Changes to a minibinder against a DUF4913 domain-containing protein

The target was a DUF4913 domain-containing protein: MVYASVVEFVENYLSLVYRRDVSEHSRRAWCPEWWKHAEGVVRLECLWRSWEHYRLDTRTGLSVWFLDHADPHMRELFDPGGPFKHCSVTKGHSDSLQPLPLRSPAHGLFTEPIG

The starting binder was: NLEEDLTKEEKDILAPAQVFVMAEMRQRDPGMTKEEVRELLEEYLEDIYELVKEYKKENKGKKFKGPVLLKYVDKLVDKILS

Modelled complex:
């Protein structure tokens, strides 16, 4: 592996790839403390690990990684309605977003039918 | 092919270089489709290999530094999009 952790990957590689306006007046949201978000950790971990895999195919692997994996994940993270919605570079991290609201399914709905 | 002529150190730089080229092309021309980016990357792949060799020659003995590599990438993307 070129990078020993997702932190090293984000700090030394990904941040240089995605140079975007993330100010409050931009159409993007970003959190400088991305690791405080479960979705941030999951998506960026996926990107780091997939990058370590795809870089081994020097002809097509990195175009697949960048265009089909990195761009979609980063688009979701930058989404102004996404996980970083209430965060900003100036205000920092916010814990205001809640887990998805749920109702429990009826007991037995996911058990095998009685045959 | 061209990969077989690269040292291990050059191969480790090739991965960042390719992505930096694609990212810079997309940043300068946001309307570029995935297919257009892939076609240009393939067309200029030899130029990217030479860029990596030039970077390594001029920065021999130094750790890889993304910002330094980006200066070389900027020049190549100027050529690609001219």
């Amino acid at each position: 592996m070129v990078y020993a952790s997702v932190v090293e990957f984000v700090e030394n590689y990904l941040s240089l790839v995605y140079r975007r306006d993330v100010s409050e007046h931009s159409r993007r949201a970003w959190c400088p403390e991305w690791w405080k978000h479960a979705e941030g950790v999951v998506r960026l971990e996926c990107l780091w690990r997939s990058w370590e895999h795809y870089r081994l195919d020097t002809r097509t692997g990195l175009s697949v990684w960048f265009l089909d994996h990195a761009d979609p994940h980063m688009r979701e993270l930058f989404d102004p309605g996404g996980p970083f919605k209430h965060c900003s570079v100036t205000k920092g991290h916010s814990d205001s977003l809640q887990p998805l609201p749920l109702r429990s399914p009826a007991h037995g709905l996911f058990t095998e039918p009685i045959g | 092919n061209l990969e077989e002529d690269l040292t291990k150190e050059e191969k480790d730089i090739l991965a960042p270089a390719q992505v930096f080229v694609m990212a810079e092309m997309r940043q300068r021309d946001p309307g570029m489709t995935k297919e257009e980016v892939r076609e240009l990357l393939e067309e200029y792949l030899e130029d990217i290999y030479e860029l990596v060799k030039e970077y390594k020659k001029e920065n021999k003995g130094k750790k890889f530094k993304g910002p330094v590599l980006l200066k070389y990438v900027d020049k190549l993307v100027d050529k690609i999009l001219s």

All structures and binding effects described here were predicted by computation, and none were measured.

Round 1 made the binder changes Arg26Lys, Arg38Lys and Glu46Asp, which together were predicted to impair binding. Arg26, on the binder's first helix, had formed a salt bridge with target Asp71. On the second helix, Arg38 had paired with target Asp68 and leaned against target Leu67, while Glu46 had made no lasting contact. The variant could not be placed reliably on the target. Lysine keeps the charge but lacks arginine's broad, hydrogen-bonding guanidinium group, which may have mattered, though no single change could be blamed. The starting design remained the running best.

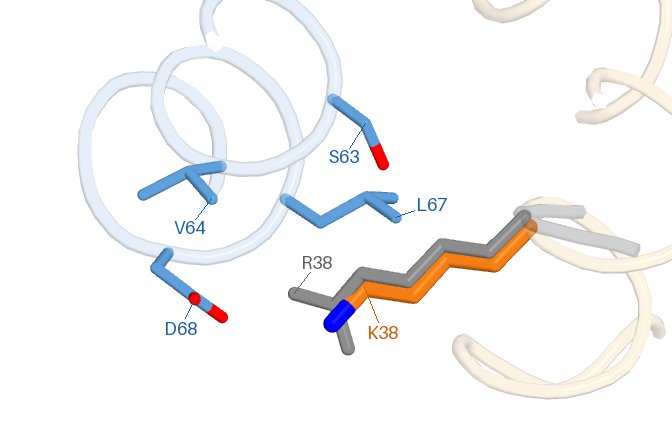
Arg38Lys is shown with the old side chain in gray, the new one in orange, and target Ser63, Val64, Leu67 and Asp68 in blue. In every panel, a dashed line is a polar contact in that particular model; the description keeps to bonds found in a majority of the models.

In round 2 the binder underwent Ala15Leu, and its complex with the target was expected to form less readily. Ala15, on the first helix, had rested against target Trp51 and Arg55, and with leucine no dependable bound arrangement emerged. Space that suited a methyl group was probably too tight for a branched side chain. The alanine stayed.

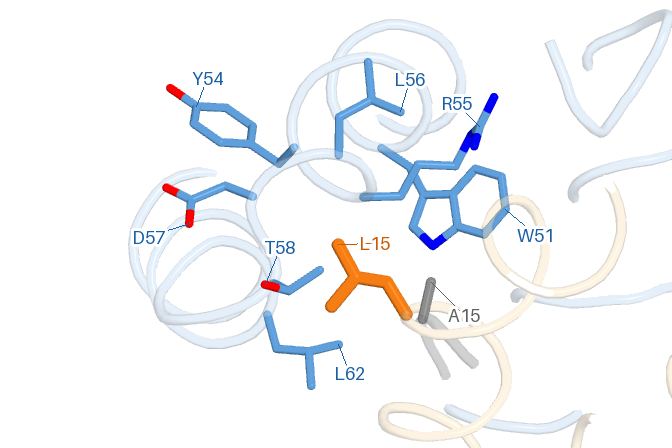
Ala15Leu is shown among target residues including Trp51, Arg55, Thr58 and Leu62.

The prediction for Glu24Ala, in round 3, was a loss of binding. This first-helix glutamate had made a salt bridge with target Arg19. Alanine has neither the reach nor the charge to do that, and the variant's position on the target became uncertain. The ion pair therefore seemed useful, and the change was dropped.

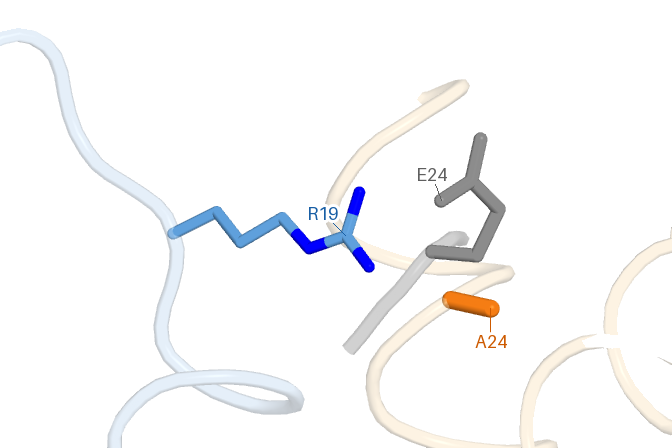
Glu24Ala is shown beside target Arg19.

The Tyr44Asn mutant of round 4 was predicted to bind far more avidly than the running best. Neither residue at this second-helix position made steady contact with the target, and the one difference noted elsewhere was that binder Met22 stopped packing against target Leu62. The contacts did not explain the gain. Exchanging a large aromatic ring for a small amide might have altered how the binder's helices settled together, but that was only a guess. This mutant became the running best.

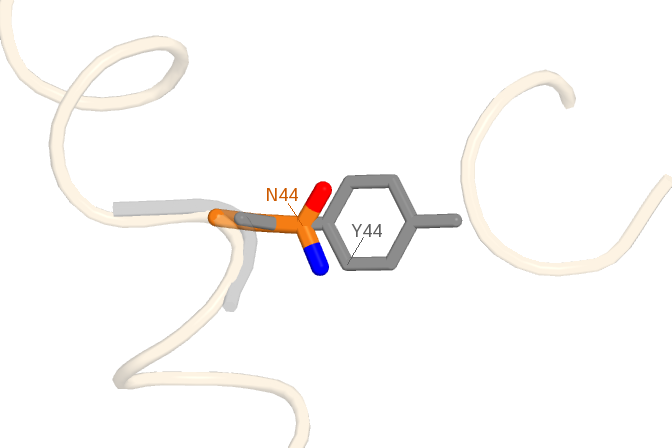
Tyr44Asn is shown with no target residue near enough to be drawn.

Round 5 tried Phe20Met, which was computed to disfavor complex formation strongly. From the first helix, Phe20 had covered a hydrophobic patch made of target Tyr13, Leu16 and Val17. The methionine variant gave no trustworthy model of the complex. Methionine is hydrophobic too, but a thin, flexible chain was presumably a poor substitute for a broad, rigid ring, and the phenylalanine was kept.

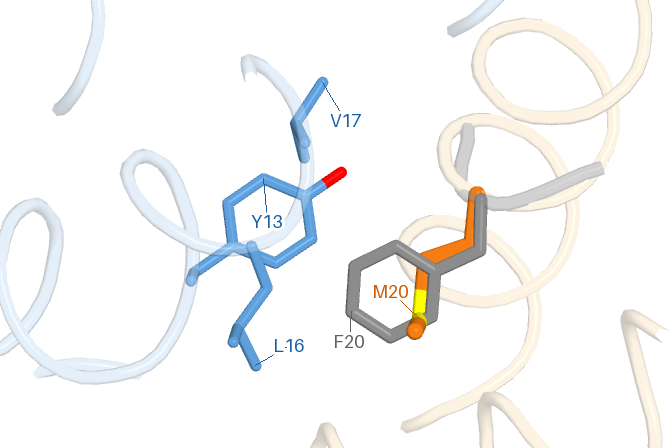
Phe20Met is laid onto the earlier design's pose, beside target Tyr13, Leu16 and Val17.

With Ala23Thr, in round 6, binding was expected to be badly compromised. Ala23, about a turn further along the same helix, had sat against target Phe66, and with threonine the binder found no well-defined seat. Threonine adds bulk and a hydroxyl, and its beta branch suits helices poorly, any of which could have hurt so close to an aromatic ring. The change was set aside.

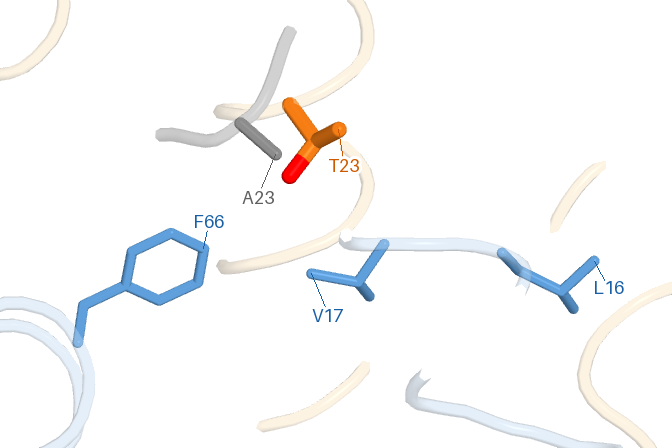
Ala23Thr is shown with target Leu16, Val17 and Phe66.

Round 7 combined Met22Trp, Ala23Val and Arg26His, and the set was predicted to impair binding severely. These first-helix residues had all touched target Phe66. Met22 had also met target Ser63, and Arg26 had paired with target Asp71 despite the nearby positive charge of target Arg20. The new contacts could not be read with any confidence. Tryptophan and valine may have crowded the target's ring, and a shorter, mostly neutral histidine would hardly sustain the salt bridge, but the effects were inseparable. None of the changes was kept.

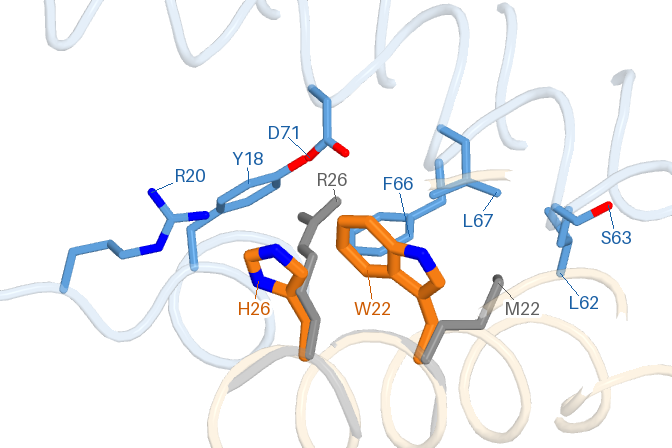
Met22Trp and Arg26His are superimposed on the earlier design's pose, near target residues including Arg20, Ser63, Phe66 and Asp71.

When the binder underwent Arg38Ser in round 8, the complex was predicted to form far less readily. Arg38 had offered both a long aliphatic stem to target Leu67 and a positive tip to target Asp68. Serine is short and neutral, so it probably gave up both interactions, and no convincing binding mode remained. The arginine was retained.

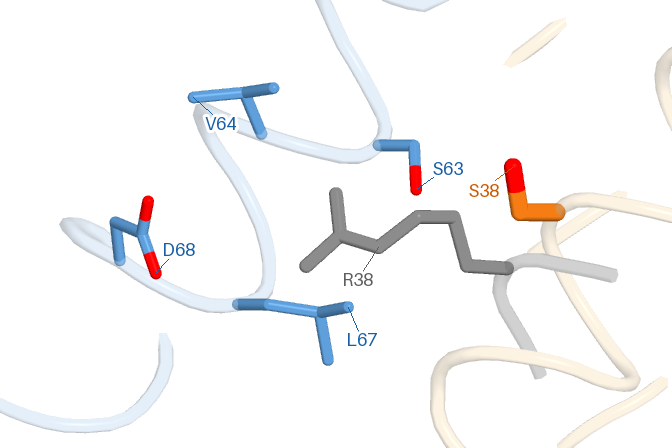
Arg38Ser is shown with target Ser63, Val64, Leu67 and Asp68.

The computed verdict on Leu70Trp, in round 9, was a large loss. Leu70, on the binder's third helix, had lain against target Leu16. Tryptophan kept that contact and also reached target Arg19, but elsewhere binder Asp12 came away from target Val2. The bulky indole may have nudged the binder out of its preferred position. Touching more of the target locally had not made a better design, and the leucine stayed.

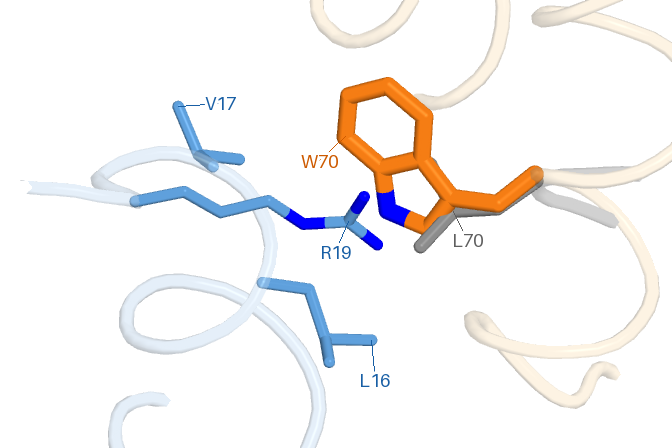
Leu70Trp is shown with target Leu16, Val17 and Arg19.

The round 10 mutant, carrying Pro16Asn, Ala23Gly and Phe64Gln, was expected to bind far less avidly than the running best. On the first helix, Pro16 had nestled against target Tyr13 and Trp51, and Ala23 against target Phe66, while Phe64, in a binder loop, had only grazed target Tyr3. The mutant's placement was unresolved. Each change removed nonpolar surface, and glycine may also have loosened the helix, so the cause could not be narrowed down. The running best stood.

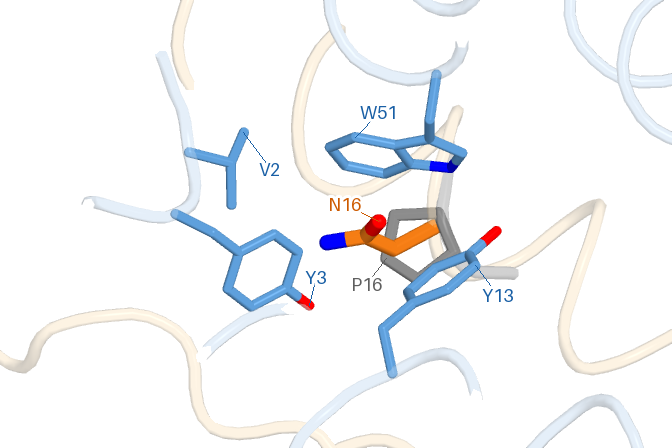
Pro16Asn is shown with target Val2, Tyr3, Tyr13 and Trp51.

Round 11 brought Met22Leu, Arg26Lys and Lys34Ser, which in the model strongly disfavored complex formation. Lys34, on the second helix, had run alongside target Leu67 and formed a salt bridge with target Asp68, a job serine could not do. The other changes were chemically milder, but they reshaped the side chains around target Phe66 and the partner of target Asp71. Without a reliable structure of the complex, the loss could be assigned only to the group, which was discarded.

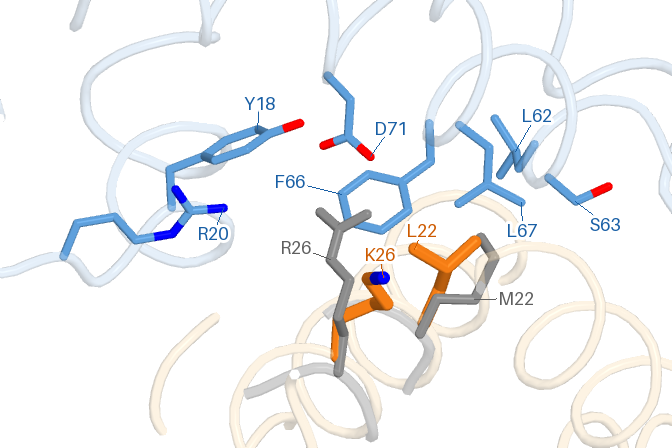
Arg26Lys and Met22Leu are laid onto the earlier design's pose, near target residues including Arg20, Ser63, Phe66 and Asp71.

With Arg38Leu, in round 12, predicted binding was heavily compromised. Leucine could in principle have kept the hydrophobic contact with target Leu67 while giving up the salt bridge to target Asp68, yet the variant settled into no clear position. Taken with the serine result, this suggested that the site needed arginine's charge or reach as well as nonpolar surface. Arg38 again stayed.

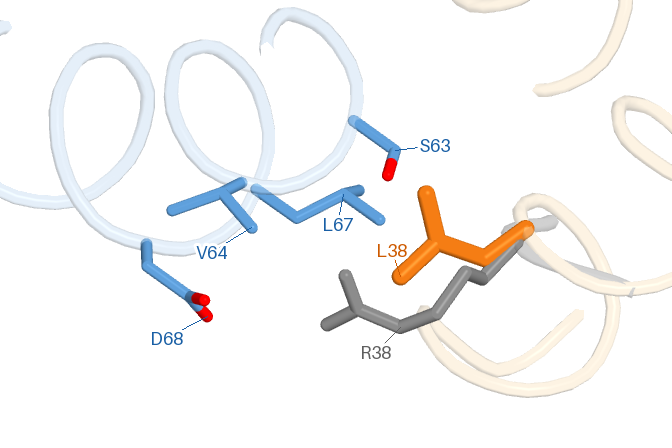
Arg38Leu is overlaid on the earlier design's pose, with target Ser63, Val64, Leu67 and Asp68.

Phe20Leu, in round 13, was predicted to impair binding greatly. The ring that had spanned target Tyr13, Leu16 and Val17 was gone, and no credible interface took shape. Both leucine and methionine had now fallen short here, so the patch appeared to need the size or flatness of an aromatic side chain. The change was not carried forward.

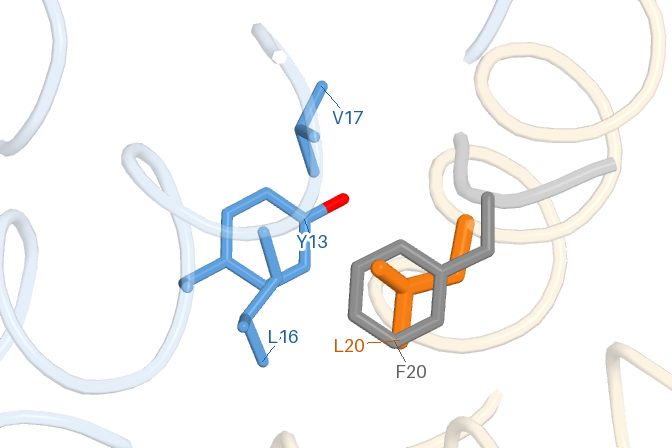
Phe20Leu is shown with target Tyr13, Leu16 and Val17.

In round 14 the binder underwent Ala15Gly, Met25Leu and Lys56Ala, and the complex was expected to form much less readily. Only Ala15 had been in steady contact, touching target Trp51, Arg55 and Leu62 in the running best. The variant's binding geometry was too uncertain to interpret. The missing methyl group was one possible cause, but Met25 on the first helix or Lys56 on the second could equally have mattered through the binder's own fold. The combination was dropped.

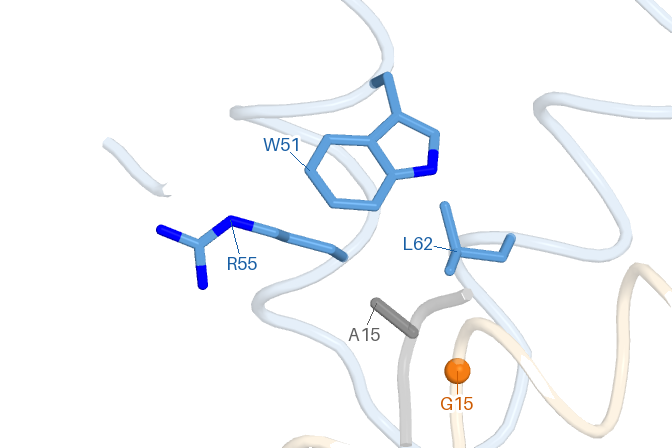
Ala15Gly is shown with target Trp51, Arg55 and Leu62.

The prediction for round 15, with Glu24Val, Lys34Tyr and Val37Ile, was a large loss. Glu24 and Lys34 had formed salt bridges with target Arg19 and Asp68 respectively, and both Lys34 and its second-helix neighbor Val37 had pressed on target Leu67. No dependable complex was obtained. Removing the charged partners was a plausible cause, in line with Glu24Ala, although added bulk beside the target's leucine could also have contributed. The running best was unchanged.

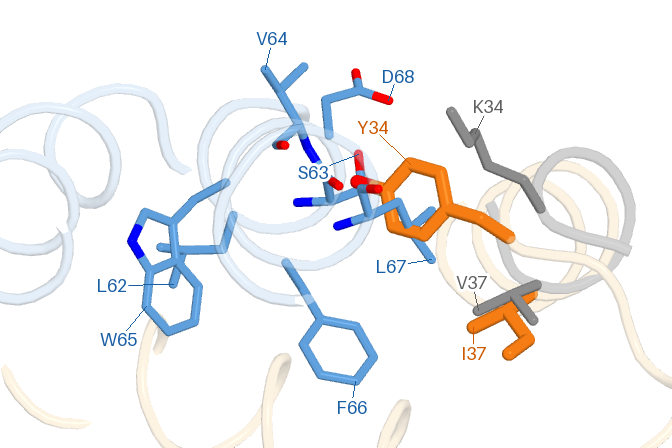
Lys34Tyr and Val37Ile are laid onto the earlier design's pose, beside the target stretch from Leu62 to Asp68.

The Leu41His mutant of round 16 was predicted to bind far more avidly than the running best. Leu41, on the second helix, had only brushed target Ser63, whereas histidine packed properly against it. On the first helix, binder Gln18 gave up its hydrogen bond to the backbone of target Thr58 and came to lie against target Leu62. A flat, polar ring may have been a better neighbor for the serine hydroxyl than leucine's methyl groups, though no hydrogen bond between them was seen. His41 joined Asn44 in the running best.

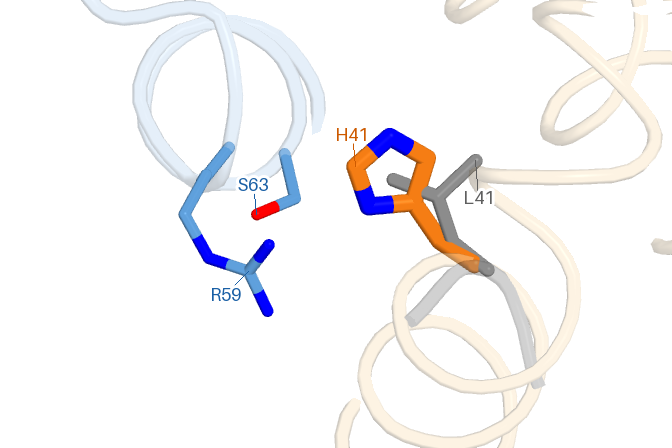
Leu41His is shown with target Arg59 and Ser63.

Round 17 tried Gln27Asn, which left predicted complex formation essentially unaffected. Gln27, on the first helix, had made only glancing contact with target Arg19, and asparagine skimmed target Arg19 and Arg20 just as lightly. Shortening an amide at the rim of the interface apparently mattered little. The running best kept its glutamine.

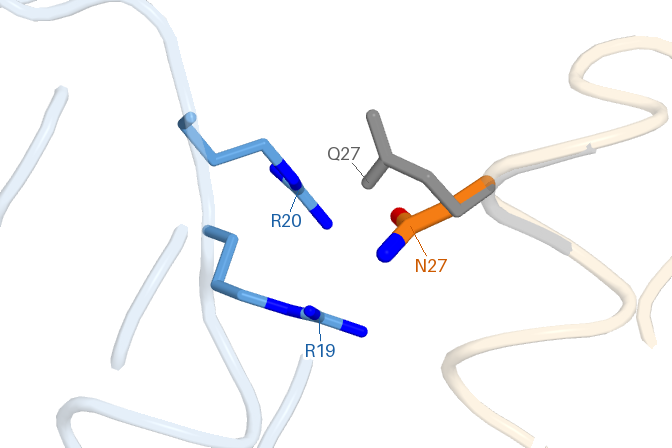
Gln27Asn is shown with target Arg19 and Arg20.

With Asn1Ser, Ala15Gly and Pro16Ile, in round 18, binding was expected to be improved. The binder's first residue made no steady contact before or after. Gly15 lost alanine's packing against target Trp51 and Arg55, while Ile16 kept proline's contacts with target Tyr13 and Trp51, and the backbone at both binder positions now hydrogen-bonded to target Tyr13. Elsewhere, binder Met22 regained target Leu62 and binder Leu14 parted from target Thr58. Replacing proline frees a backbone NH, and glycine allows a close approach, so the pair may have let the helix sit differently against the tyrosine. No change could be credited alone, particularly as Ala15Gly had also belonged to the losing set in round 14. All three were carried forward.

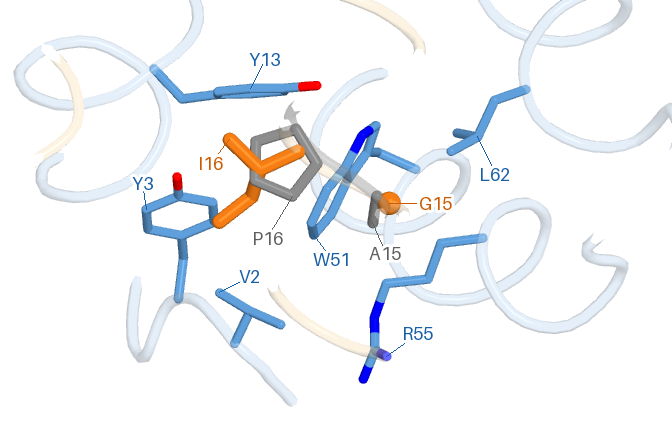
Pro16Ile and Ala15Gly are shown among target residues including Tyr13, Trp51, Arg55 and Leu62.

Val19Met, in round 19, was predicted to impair binding severely. Val19 had pointed from the first helix into a hydrophobic pocket lined by target Tyr13, Val17, Leu62, Trp65 and Phe66. With methionine the binder could no longer be positioned with confidence. The pocket probably fitted compact valine too closely to accept a longer chain, and the valine was kept.

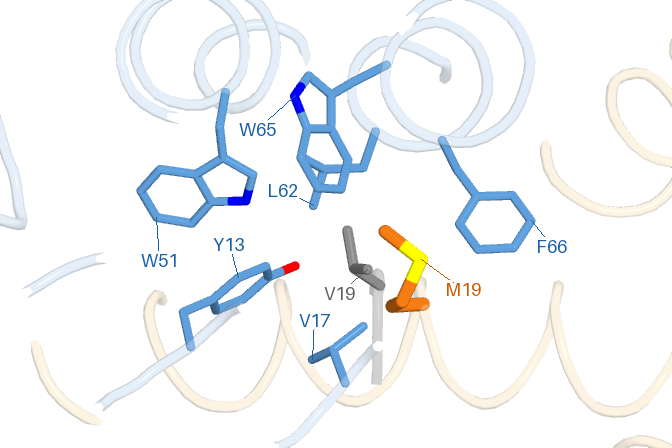
Val19Met is shown with target Tyr13, Val17, Trp51, Leu62, Trp65 and Phe66.

The best design overall came from round 18, carried Asn1Ser, Ala15Gly, Pro16Ile, Leu41His and Tyr44Asn, and was predicted to bind far better than the starting binder. Its sequence was: SLEEDLTKEEKDILGIAQVFVMAEMRQRDPGMTKEEVRELHEENLEDIYELVKEYKKENKGKKFKGPVLLKYVDKLVDKILS

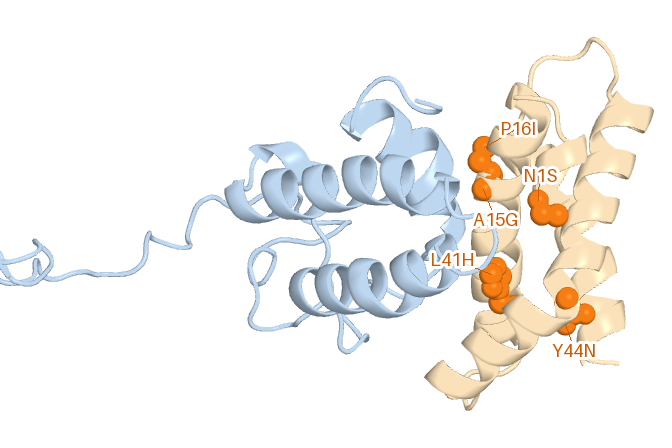
The whole final complex is shown with the target in pale blue, the binder in pale orange, and the side chains that differ from the start as orange spheres.

Taken together, the predictions favored a binder whose first helix fitted closely against the target's hydrophobic face. That meant a compact valine at binder position 19 for the pocket around target Trp65 and Phe66, an aromatic ring at 20 over target Tyr13, Leu16 and Val17, and a small alanine at 23 against target Phe66. Binder Met22 extended this surface across target Leu62, Ser63 and Phe66, though it was never changed alone. Binder position 15 did best when small, and glycine there was favored in combination with Ile16 and Ser1, where the backbone could engage target Tyr13.

Around that core, the predictions favored long side chains of complementary charge: binder Glu24 for target Arg19, binder Arg26 for target Asp71, and binder Lys34 and Arg38 for target Asp68, their stems joining binder Val37 against target Leu67. Single changes supported this at positions 24 and 38, while the evidence at 26 and 34 came only from combinations. On the binder's second helix, the large predicted gains came from histidine at 41, beside target Ser63, and from asparagine at 44, which had no steady contact at all. The things to avoid, by these predictions, were larger side chains at binder positions 15, 19, 23 and 70, an aliphatic replacement for the ring at 20, and loss of the charge at 24 or 38.